Side-chain swaps in an antibody Fv against the molybdopterin synthase sulfur carrier subunit

The target was the molybdopterin synthase sulfur carrier subunit: MKTVTIRYFASIREALGTGSESLQTPAATVGALREQLMSRSDAAAQVLAASKAVRMALNQDICDADAVLSNGDEVAFFPPVTGG

The starting Fv, numbered sequentially along each chain, was: VH: EVQLVQSGAEVKKPGESLKISCKGSGYTNAIIEDGWVRQMPGKGLEWMGIIYLGSSVTRYSPSFQGQVTISADKSISTAYLQWSSLKASDTAMYYCARHVIDFDDDGEKFYWGQGTLVTVSS VL: QSVLTQPPSVSGAPGQRVTISCTGSSSNIGAGNDVHWYQQLPGTAPKLLIYGNNKRPSGVPDRFSGSKSGTSASLAITGLQSEDEADYYCQSFDDIGDAIVFGGGTKLTVL

A model of the two together, with the target as the first chain:
């Protein structure tokens, strides 16, 4: 189990009603964390759905679903807005 | 208030190379997306692609993939749009636009550059 | 042909209300993707007018408003003024094309 901080921006923040949370998770990757979050609520399932072009960042660097999570990491989810 | 400053207008001939720039403010604790938009004379806005200044990860519109190179220099908060061989059909206004995702204030900021006119003619 | 469809032009008299439509599809606006609106005054760079469907950035008057329903979005301008004469673009993201998409633009004329 590792503890991560999760940040939500834009429409994802609005749909989930929060911009930040701390979570203990067994997820090994950012993609696995995204799927775990989707299982928690209908709102999360909709805005984080695999079909959505959700951008992900690990420790403020853009990343893909395979990025490896470590204890103390910060993960951000946001939709594409400007130019991509 | 904070503006993006683009490099000056260019007059070029077909076959020449070109690299134009877009400089903005530096940010700490932020993700900076820099997008490039083409506007051909009398036409609308067309998305060309995006770069994340911190990581240099790029994504291109399918219409522009292989036609241009987008790059960045994070140390001076500058993004670039580059052609290896210009065509007359590249004559257009080119805008940069930035979306800043600010972790300190949980906010988003949006900026447009003033545009760079590129004229390609023999 | 733009992925998002806007009327080529709209017009209104000073003080009146106009709306500009932005029609997409199930892969963009209909997928729940946000719509942003830009104003481009003659000879100038585009300027953000509305983001996140209905949010106004600081400095944009409240007579500009946005909405989204189904596969379409709308920009409304009330109390129309001569300085509103400009081109207006909607923008969203297309999930299938994995790309930012713009509308073709709408020229607003103030009569």
């Amino acid at each position: 189990m590792k503890t991560v901080t999760i940040r939500y921006f834009a429409s994802i923040r609005e749909a989930l009603g929060t911009g930040s949370e701390s979570l203990q998770t067994p997820a090994a990757t950012v993609g696995a964390l995204r799927e775990q979050l989707m299982s928690r609520s209908d709102a999360a399932a909709q805005v984080l759905a695999a079909s959505k072009a959700v951008r992900m960042a690990l420790n403020q660097d853009i990343c893909d679903a395979d990025a490896v999570l470590s204890n103390g990491d910060e993960v951000a989810f946001f939709p594409p807005v400007t130019g991509g | 208030e904070v503006q993006l400053v683009q490099s000056g207008a260019e007059v070029k001939k077909p076959g020449e190379s070109l690299k134009i720039s877009c400089k903005g403010s530096g940010y700490t604790n932020a993700i900076i997306e820099d997008g490039w938009v083409r506007q051909m004379p009398g036409k609308g806005l067309e998305w060309m692609g995006i770069i994340y200044l911190g990581s240099s990860v790029t994504r291109y519109s399918p219409s522009f993939q292989g036609q241009v190179t987008i790059s960045a220099d994070k140390s001076i908060s500058t993004a670039y749009l580059q052609w290896s061989s210009l065509k007359a059909s590249d004559t257009a206004m080119y805008y940069c636009a930035r979306h800043v995702i600010d972790f300190d204030d949980d906010g988003e900021k949006f900026y447009w550059g003033q545009g760079t006119l590129v004229t390609v003619s023999s | 042909q733009s992925v998002l469809t806007q009327p080529p032009s709209v017009s209104g008299a000073p003080g009146q209300r106009v709306t500009i439509s932005c029609t997409g599809s199930s892969s963009n606006i209909g997928a729940g993707n946000d719509v942003h609106w830009y104003q481009q005054l003659p000879g100038t760079a585009p300027k953000l007018l509305i983001y996140g469907n209905n949010k106004r950035p600081s400095g944009v008057p409240d007579r500009f408003s946005g909405s989204k329903s189904g596969t379409s979005a709308s920009l409304a301008i009330t109390g129309l003024q001569s300085e509103d004469e400009a081109d207006y673009y909607c923008q969203s993201f297309d999930d299938i094309g994995d790309a930012i998409v713009f509308g073709g633009g709408t020229k607003l004329t103030v009569l």

All structures and outcomes here were predicted by computer, and none was measured in an experiment.

The first trial made the swap VH R59G in the starting design. VH Arg59 had rested against target Arg55, bringing positive charges close together. Computed binding stayed about level. Glycine made no lasting contact, while VL Gln91 settled against target Thr82. Relief from repulsion may have offset the lost packing. The starting design remained the template, meaning the best design so far, on which the next trial was built.

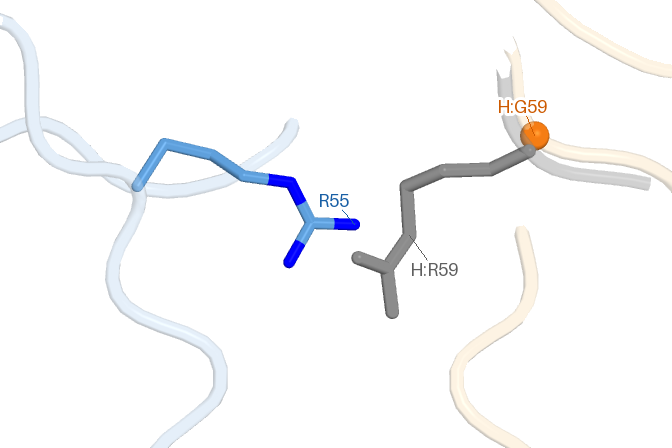
VH R59G is shown with target Arg55, with the old side chain gray, the new one orange and the target blue. In every panel, a dashed line is a polar contact in that particular model; the text goes by what most predictions agree on, which may be fewer bonds.

Trial 2 tested VH I50L, where isoleucine had lain against target Thr82. The swap was predicted to be harmless. Leucine leaned on target Val81 instead, apparently trading one modest contact for another, and the template was unchanged.

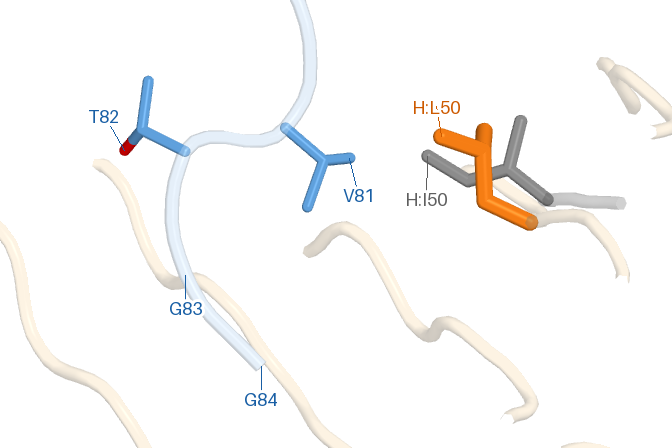
VH I50L is shown with target Val81, Thr82, Gly83 and Gly84.

Trial 3 paired VH G54N with VL I100A. The glycine had no stable partner, and the isoleucine had touched target Gly83. This design came out ahead in the prediction and became the template. VH Asn54 hydrogen-bonded to the backbone of target Gln60, while VL Ala100 only grazed target Thr82. Elsewhere, the VH Ala30 backbone bonded to target Gln60, VH Trp47 met target Thr82, and VL Asp98 formed a salt bridge with target Arg55. VH Tyr52 lost its hydrogen bond to that arginine, and VL Asp95 its salt bridge to target Lys52. The added amide or the extra room near the target's tail could have helped, but neither swap was tested alone.

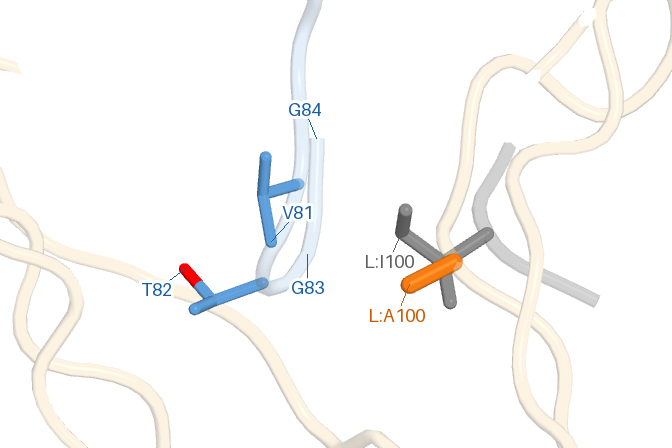
VL I100A is shown with target Val81 through Gly84.

Trial 4 made VL K55H, replacing a lysine that had formed a salt bridge with target Glu14. The prediction hardly moved, and the template stayed. Histidine hydrogen-bonded to the same glutamate, suggesting that a polar partner sufficed there without a full positive charge.

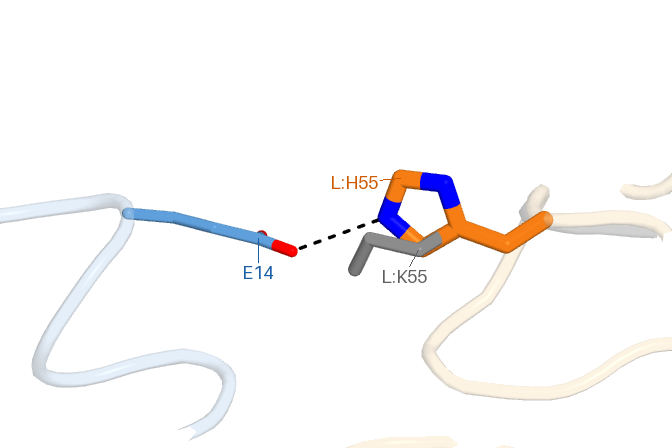
VL K55H is shown with target Glu14.

In trial 5, VL Q91L/A99L changed two residues that lacked consistent target contacts in the template. The pair was predicted to be harmless and was not kept. VL Leu91 just brushed target Val81 and VL Leu99 target Gly83, while VH Arg59 came away from target Arg55. The leucines probably buried too little surface to matter.

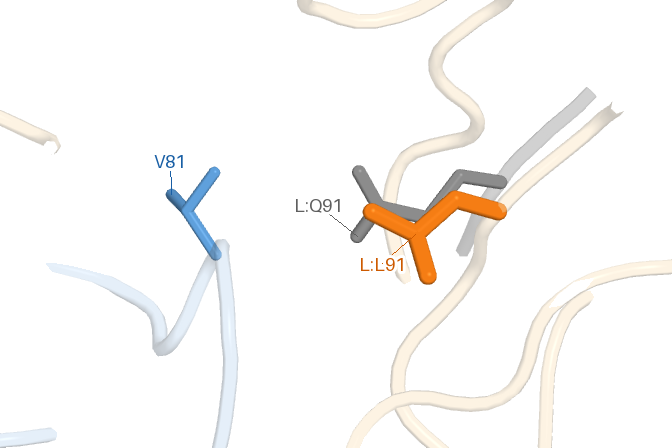
VL Q91L is shown with target Val81.

Trial 6 tested VH S55Y, at a serine in faint contact with target Asp61 and Ile62. Computed binding went down sharply, and the swap was dropped. Tyrosine pressed against both residues and bonded to the backbone of target Gln60. However, VH Asn29, Ala30 and Ile31 all lost contacts with that glutamine, with VH Ile31 now touching target Ile62. The large ring seemed to win its own contacts at the expense of the neighboring CDR-H1 loop.

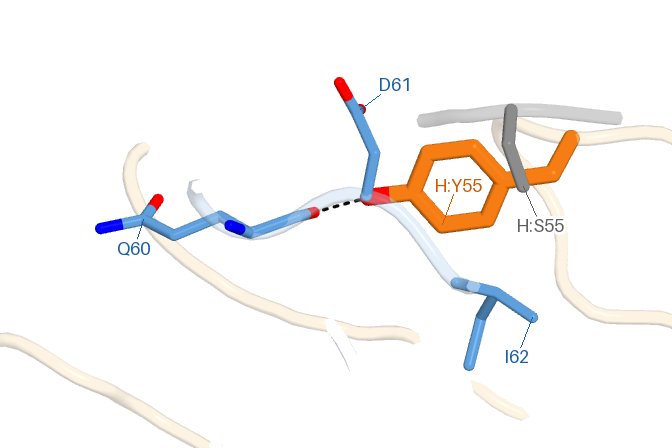
VH S55Y is shown with target Gln60, Asp61 and Ile62.

Trial 7 introduced VL A31Q/D34H. The alanine backbone had hydrogen-bonded to target Lys52, and the aspartate had skimmed target Ser11. The variant came out level in the prediction, leaving the template in place. VL Gln31 kept the backbone bond, which needs no particular side chain. VL His34 lay against target Ala10 and Ser11 and bonded to target Glu14, but VH Trp47 left target Thr82. The gains and the loss may have canceled.

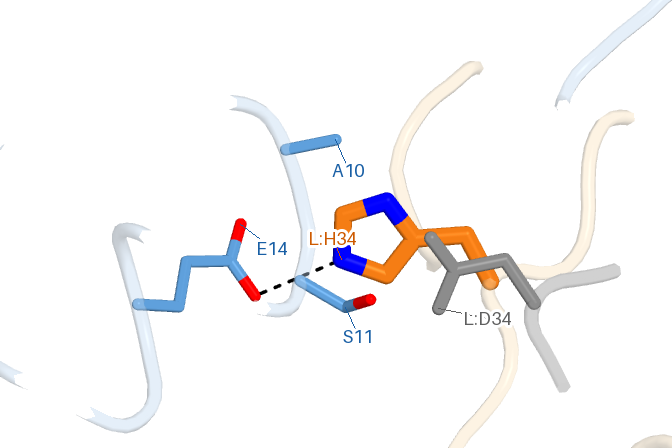
VL D34H is shown with target Ala10, Ser11 and Glu14.

Trial 8 tested VH S55N, again at the serine that just reached target Asp61 and Ile62. Computed binding went up, and this design became the template. Asparagine fitted against both residues and hydrogen-bonded to the backbone of target Ile62. VH Tyr52 gained contact with target Phe78, although VH Ile31 slipped off target Gln60. Unlike tyrosine, the compact amide apparently reached the target without breaking the hydrogen bonds made by CDR-H1.

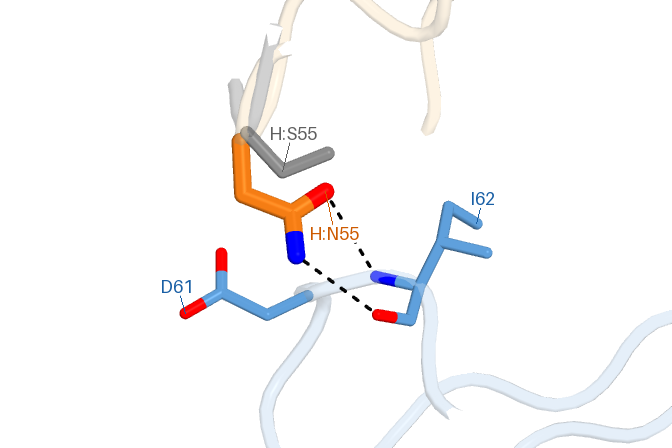
VH S55N is shown with target Asp61 and Ile62.

Trial 9 made VH I31W, where isoleucine had sat against target Phe78. The variant was expected to be a much weaker binder and was set aside. Tryptophan touched target Ile62 and Phe78, but VH Tyr52 lost target Phe78, VH Asn54 lost its bond to target Gln60, and VH Asn55 lost target Asp61. The bulky indole probably crowded CDR-H2 out of position.

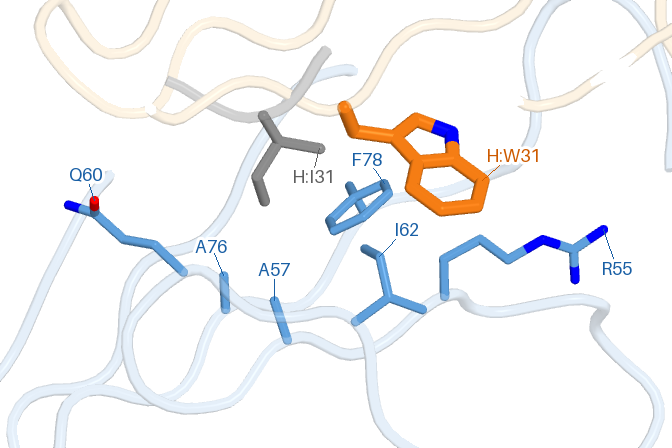
VH I31W is shown with target residues including Gln60, Ile62 and Phe78.

Trial 10 combined VH G35A/R59K with VL A100D. The glycine had no regular contact, the arginine lay against target Arg55, and the alanine grazed target Thr82. Computed binding was essentially unchanged, as was the template. VH Ala35 brushed target Gly83, VH Lys59 stayed against target Arg55, and VL Asp100 hydrogen-bonded to target Thr82. VH Glu33 lost its bond to that threonine's backbone and VL Asp98 its salt bridge to target Arg55, so polar contacts seemed to be exchanged without net gain.

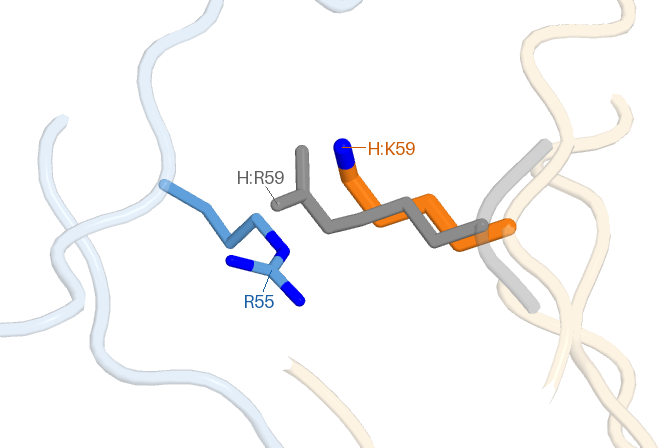
VH R59K is shown with target Arg55.

Trial 11 applied VH R59A to the same arginine beside target Arg55. It was predicted to be harmless and was not carried forward. Alanine held no contact, while VH Ile50 reached target Gly83 and Gly84 and VL Gln91 bonded to the backbone of target Val81. Together with the glycine and lysine variants, this suggested that VH position 59 contributed little on balance.

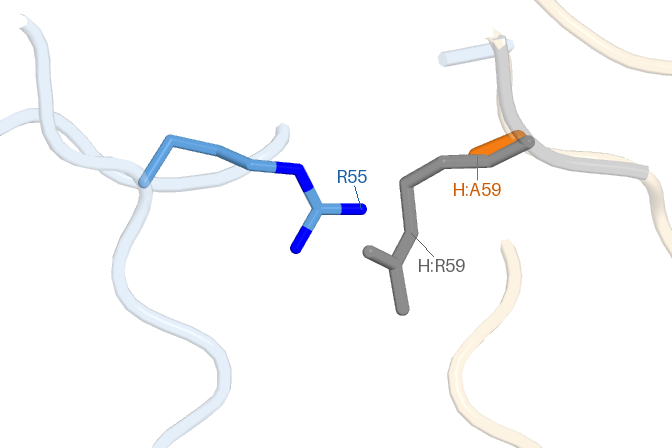
VH R59A is shown with target Arg55.

Trial 12 tested VH I101Y, at an isoleucine nestled against target Phe9 and Phe78. The design finished even with the template in the prediction and did not replace it. Tyrosine touched both rings, although VH Asp106 lost its packing and salt bridge with target Arg13, and VH Glu33 its packing with target Thr82. This aromatic patch appeared to accept a larger residue without rewarding it.

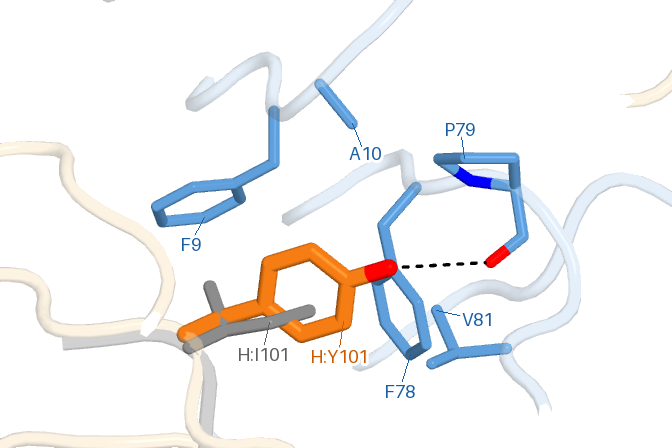
VH I101Y is shown with target residues including Phe9 and Phe78.

Trial 13 made VH D102E/D106T. VH Asp102 had scarcely reached target Phe9, whereas VH Asp106 had formed salt bridges with target Arg7 and Arg13. Computed binding held steady, and the template was retained. VH Glu102 remained marginal, and VH Thr106 simply rested against target Arg13. The salt bridges may have been worth little, as often happens when charged groups can interact with water instead.

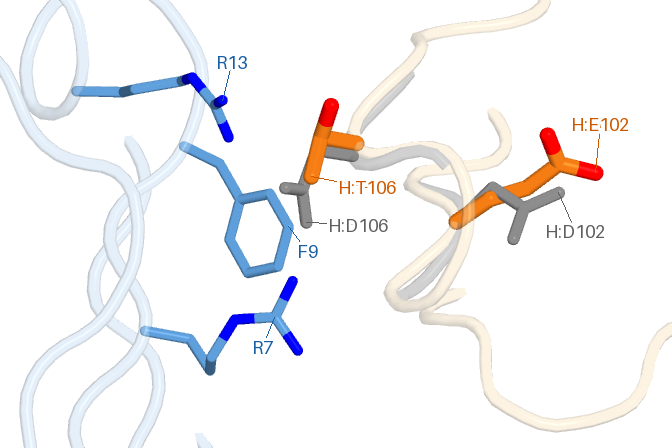
VH D102E/D106T is shown with target Arg7, Phe9 and Arg13.

Trial 14 introduced VH Y52R/N54R. In this template the tyrosine had hydrogen-bonded to target Arg55 and lain against target Arg55, Ile62 and Phe78, while the asparagine had held target Gln60. The pair came out far behind in the prediction and was discarded. VH Arg52 kept target Ile62 and bonded to the backbone of target Gly84, but lost target Phe78 and put a positive charge beside target Arg55. VH Arg54 exchanged the backbone bond to target Gln60 for a salt bridge with target Asp61, and VH Glu33 let go of target Thr82. Repulsion and lost contacts plausibly outweighed the new bonds, though the cost could not be assigned to either swap.

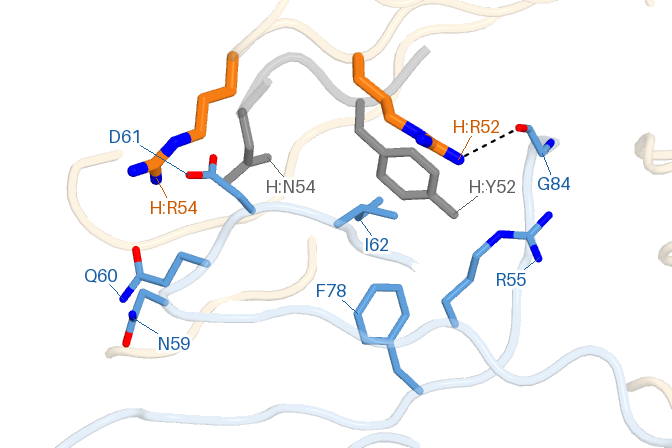
VH Y52R/N54R is shown with target residues including Arg55, Gln60, Asp61 and Phe78.

Trial 15 joined VH I101L/D106Q to VL F93V. The isoleucine had touched target Phe9 and Phe78, the aspartate had paired with target Arg7 and Arg13, and the phenylalanine had covered target Ala53 and Pro80. The combination was predicted to be helpful and became the template. VH Leu101 kept both aromatic partners, and VL Val93 kept only target Pro80. VH Gln106 spread across target Arg7, Phe9, Arg13 and Gly19, with its backbone bonding to target Arg13. VH Ile31 regained target Gln60 and VH Glu33 bonded to the backbone of target Val81, while the VH Phe103 backbone lost its bond to target Arg7. The glutamine's broader fit offered one explanation, but the three swaps shared the credit.

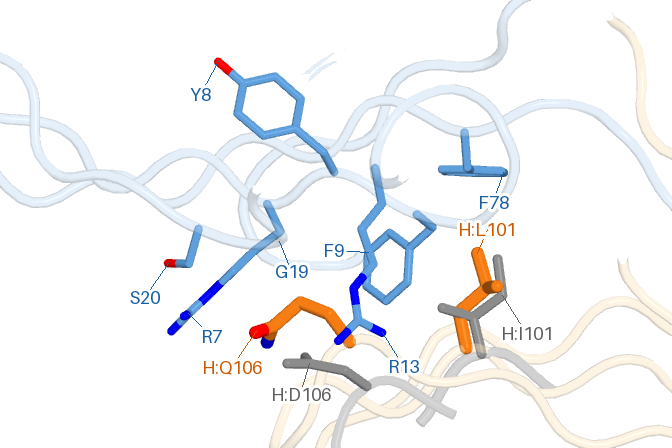
VH I101L/D106Q is shown with target residues including Arg7, Phe9, Arg13, Gly19 and Phe78.

Trial 16 combined VH I31T/F103R with VL N33I. The isoleucine had contacted target Gln60 and Phe78, the phenylalanine had lain among target Arg7, Phe9, Gln60, Glu74 and Ala76, and the asparagine had bonded to target Lys52. Computed binding went down steeply, so the template stayed. VH Thr31 bonded to the backbone of target Gln60 but lost target Phe78. VH Arg103 formed a salt bridge with target Glu74, yet sat near the like charge of target Arg7 and gave up most of the ring's contacts. VL Ile33 merely skimmed target Ala53 and Pro80. Any of these losses could have contributed.

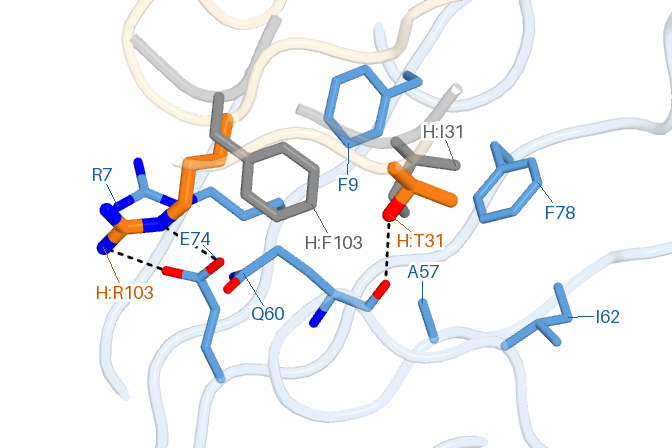
VH I31T/F103R is shown with target residues including Arg7, Gln60, Glu74 and Phe78.

Trial 17 tested VH N54S/L101I with VL D98W. The asparagine had held target Gln60, the leucine had touched target Phe9 and Phe78, and the aspartate had engaged target Arg55 through both its charge and its backbone. This design was expected to be a weaker binder and was not adopted. VH Ser54 bonded to target Gln60 and Asp61, and VH Ile101 kept both rings, although VH Asn55 lost its packing with target Ile62. VL Trp98 lay against target Ala53 and Arg55 without the former polar bonds. Their loss was a plausible cause, but the VH swaps could not be excluded.

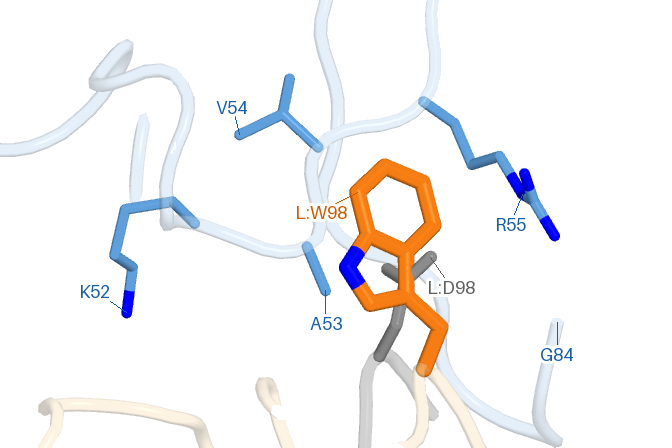
VL D98W is shown with target residues including Lys52, Ala53 and Arg55.

Trial 18 made VH N55E/H99L with VL A99N. The asparagine had fitted against target Asp61 and Ile62, the histidine had touched target Val81, and the alanine had lightly brushed target Ala53, Arg55, Pro80 and Gly84. The set was predicted to be harmful and was left out. VH Glu55 preserved the old contacts but brought a negative charge beside target Asp61. VH Leu99 touched target Val81 and Thr82, VL Asn99 found no stable partner, and VH Glu33 and Ile50 lost packing with target Thr82. Charge repulsion or a poorer fit around the tail may have been responsible.

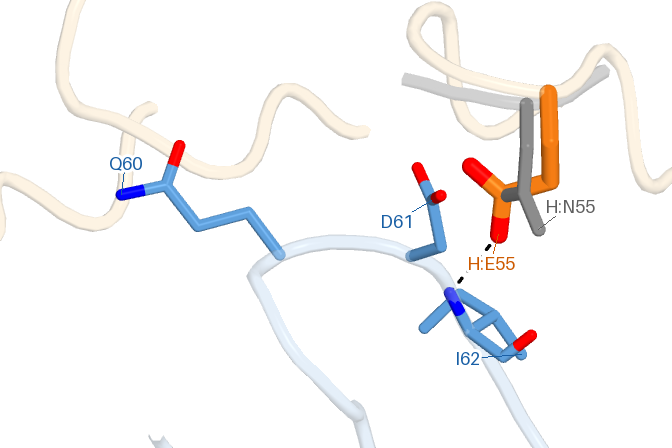
VH N55E is shown with target Gln60, Asp61 and Ile62.

The best design overall was the template from trial 15, which carried VH G54N/S55N/I101L/D106Q and VL F93V/I100A. It came out far ahead of the start in the prediction, with a confidently modeled interface.

Its sequence was: VH: EVQLVQSGAEVKKPGESLKISCKGSGYTNAIIEDGWVRQMPGKGLEWMGIIYLNNSVTRYSPSFQGQVTISADKSISTAYLQWSSLKASDTAMYYCARHVLDFDDQGEKFYWGQGTLVTVSS VL: QSVLTQPPSVSGAPGQRVTISCTGSSSNIGAGNDVHWYQQLPGTAPKLLIYGNNKRPSGVPDRFSGSKSGTSASLAITGLQSEDEADYYCQSVDDIGDAAVFGGGTKLTVL

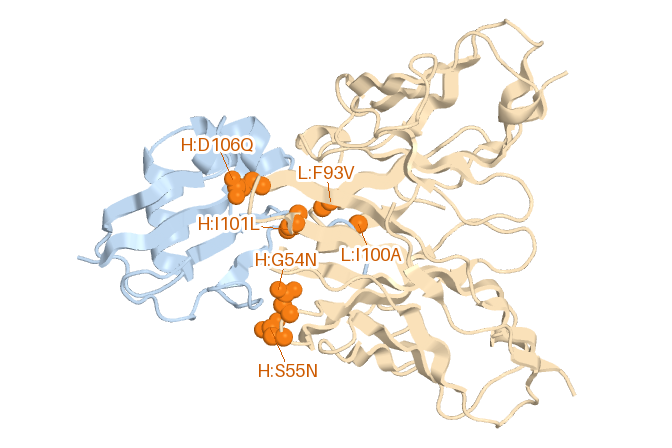
The whole final complex is shown with the target pale blue, the binder pale orange and the side chains that differ from the start as orange spheres.

The predictions favored a hydrophobic center, with VH Ile31, Tyr52, Leu101 and Phe103 covering the surface around target Phe9, Ile62 and Phe78. VH position 101 also accepted isoleucine or tyrosine. Beside this center they favored compact, neutral amides at VH positions 54 and 55, bonding to the backbone of target Gln60 and Ile62. VH Asn55 had the clearest support, because it was tested alone. As parts of combinations, they favored glutamine at VH position 106 and small nonpolar residues at VL positions 93 and 100, against target Pro80 and Val81. The best model also kept VH Glu33 bonded to the target's tail, VL Asn33 to target Lys52 and VL Asp98 to target Arg55. VH position 59 tolerated every swap tried.

The predictions argued against large aromatic rings at VH positions 31 and 55, where added contacts came with losses in a neighboring loop. With less certainty, since those swaps came in groups, they also argued against replacing VH Tyr52 or Phe103 with a positive residue near target Arg55 or Arg7, and against an acid at VH position 55 beside target Asp61.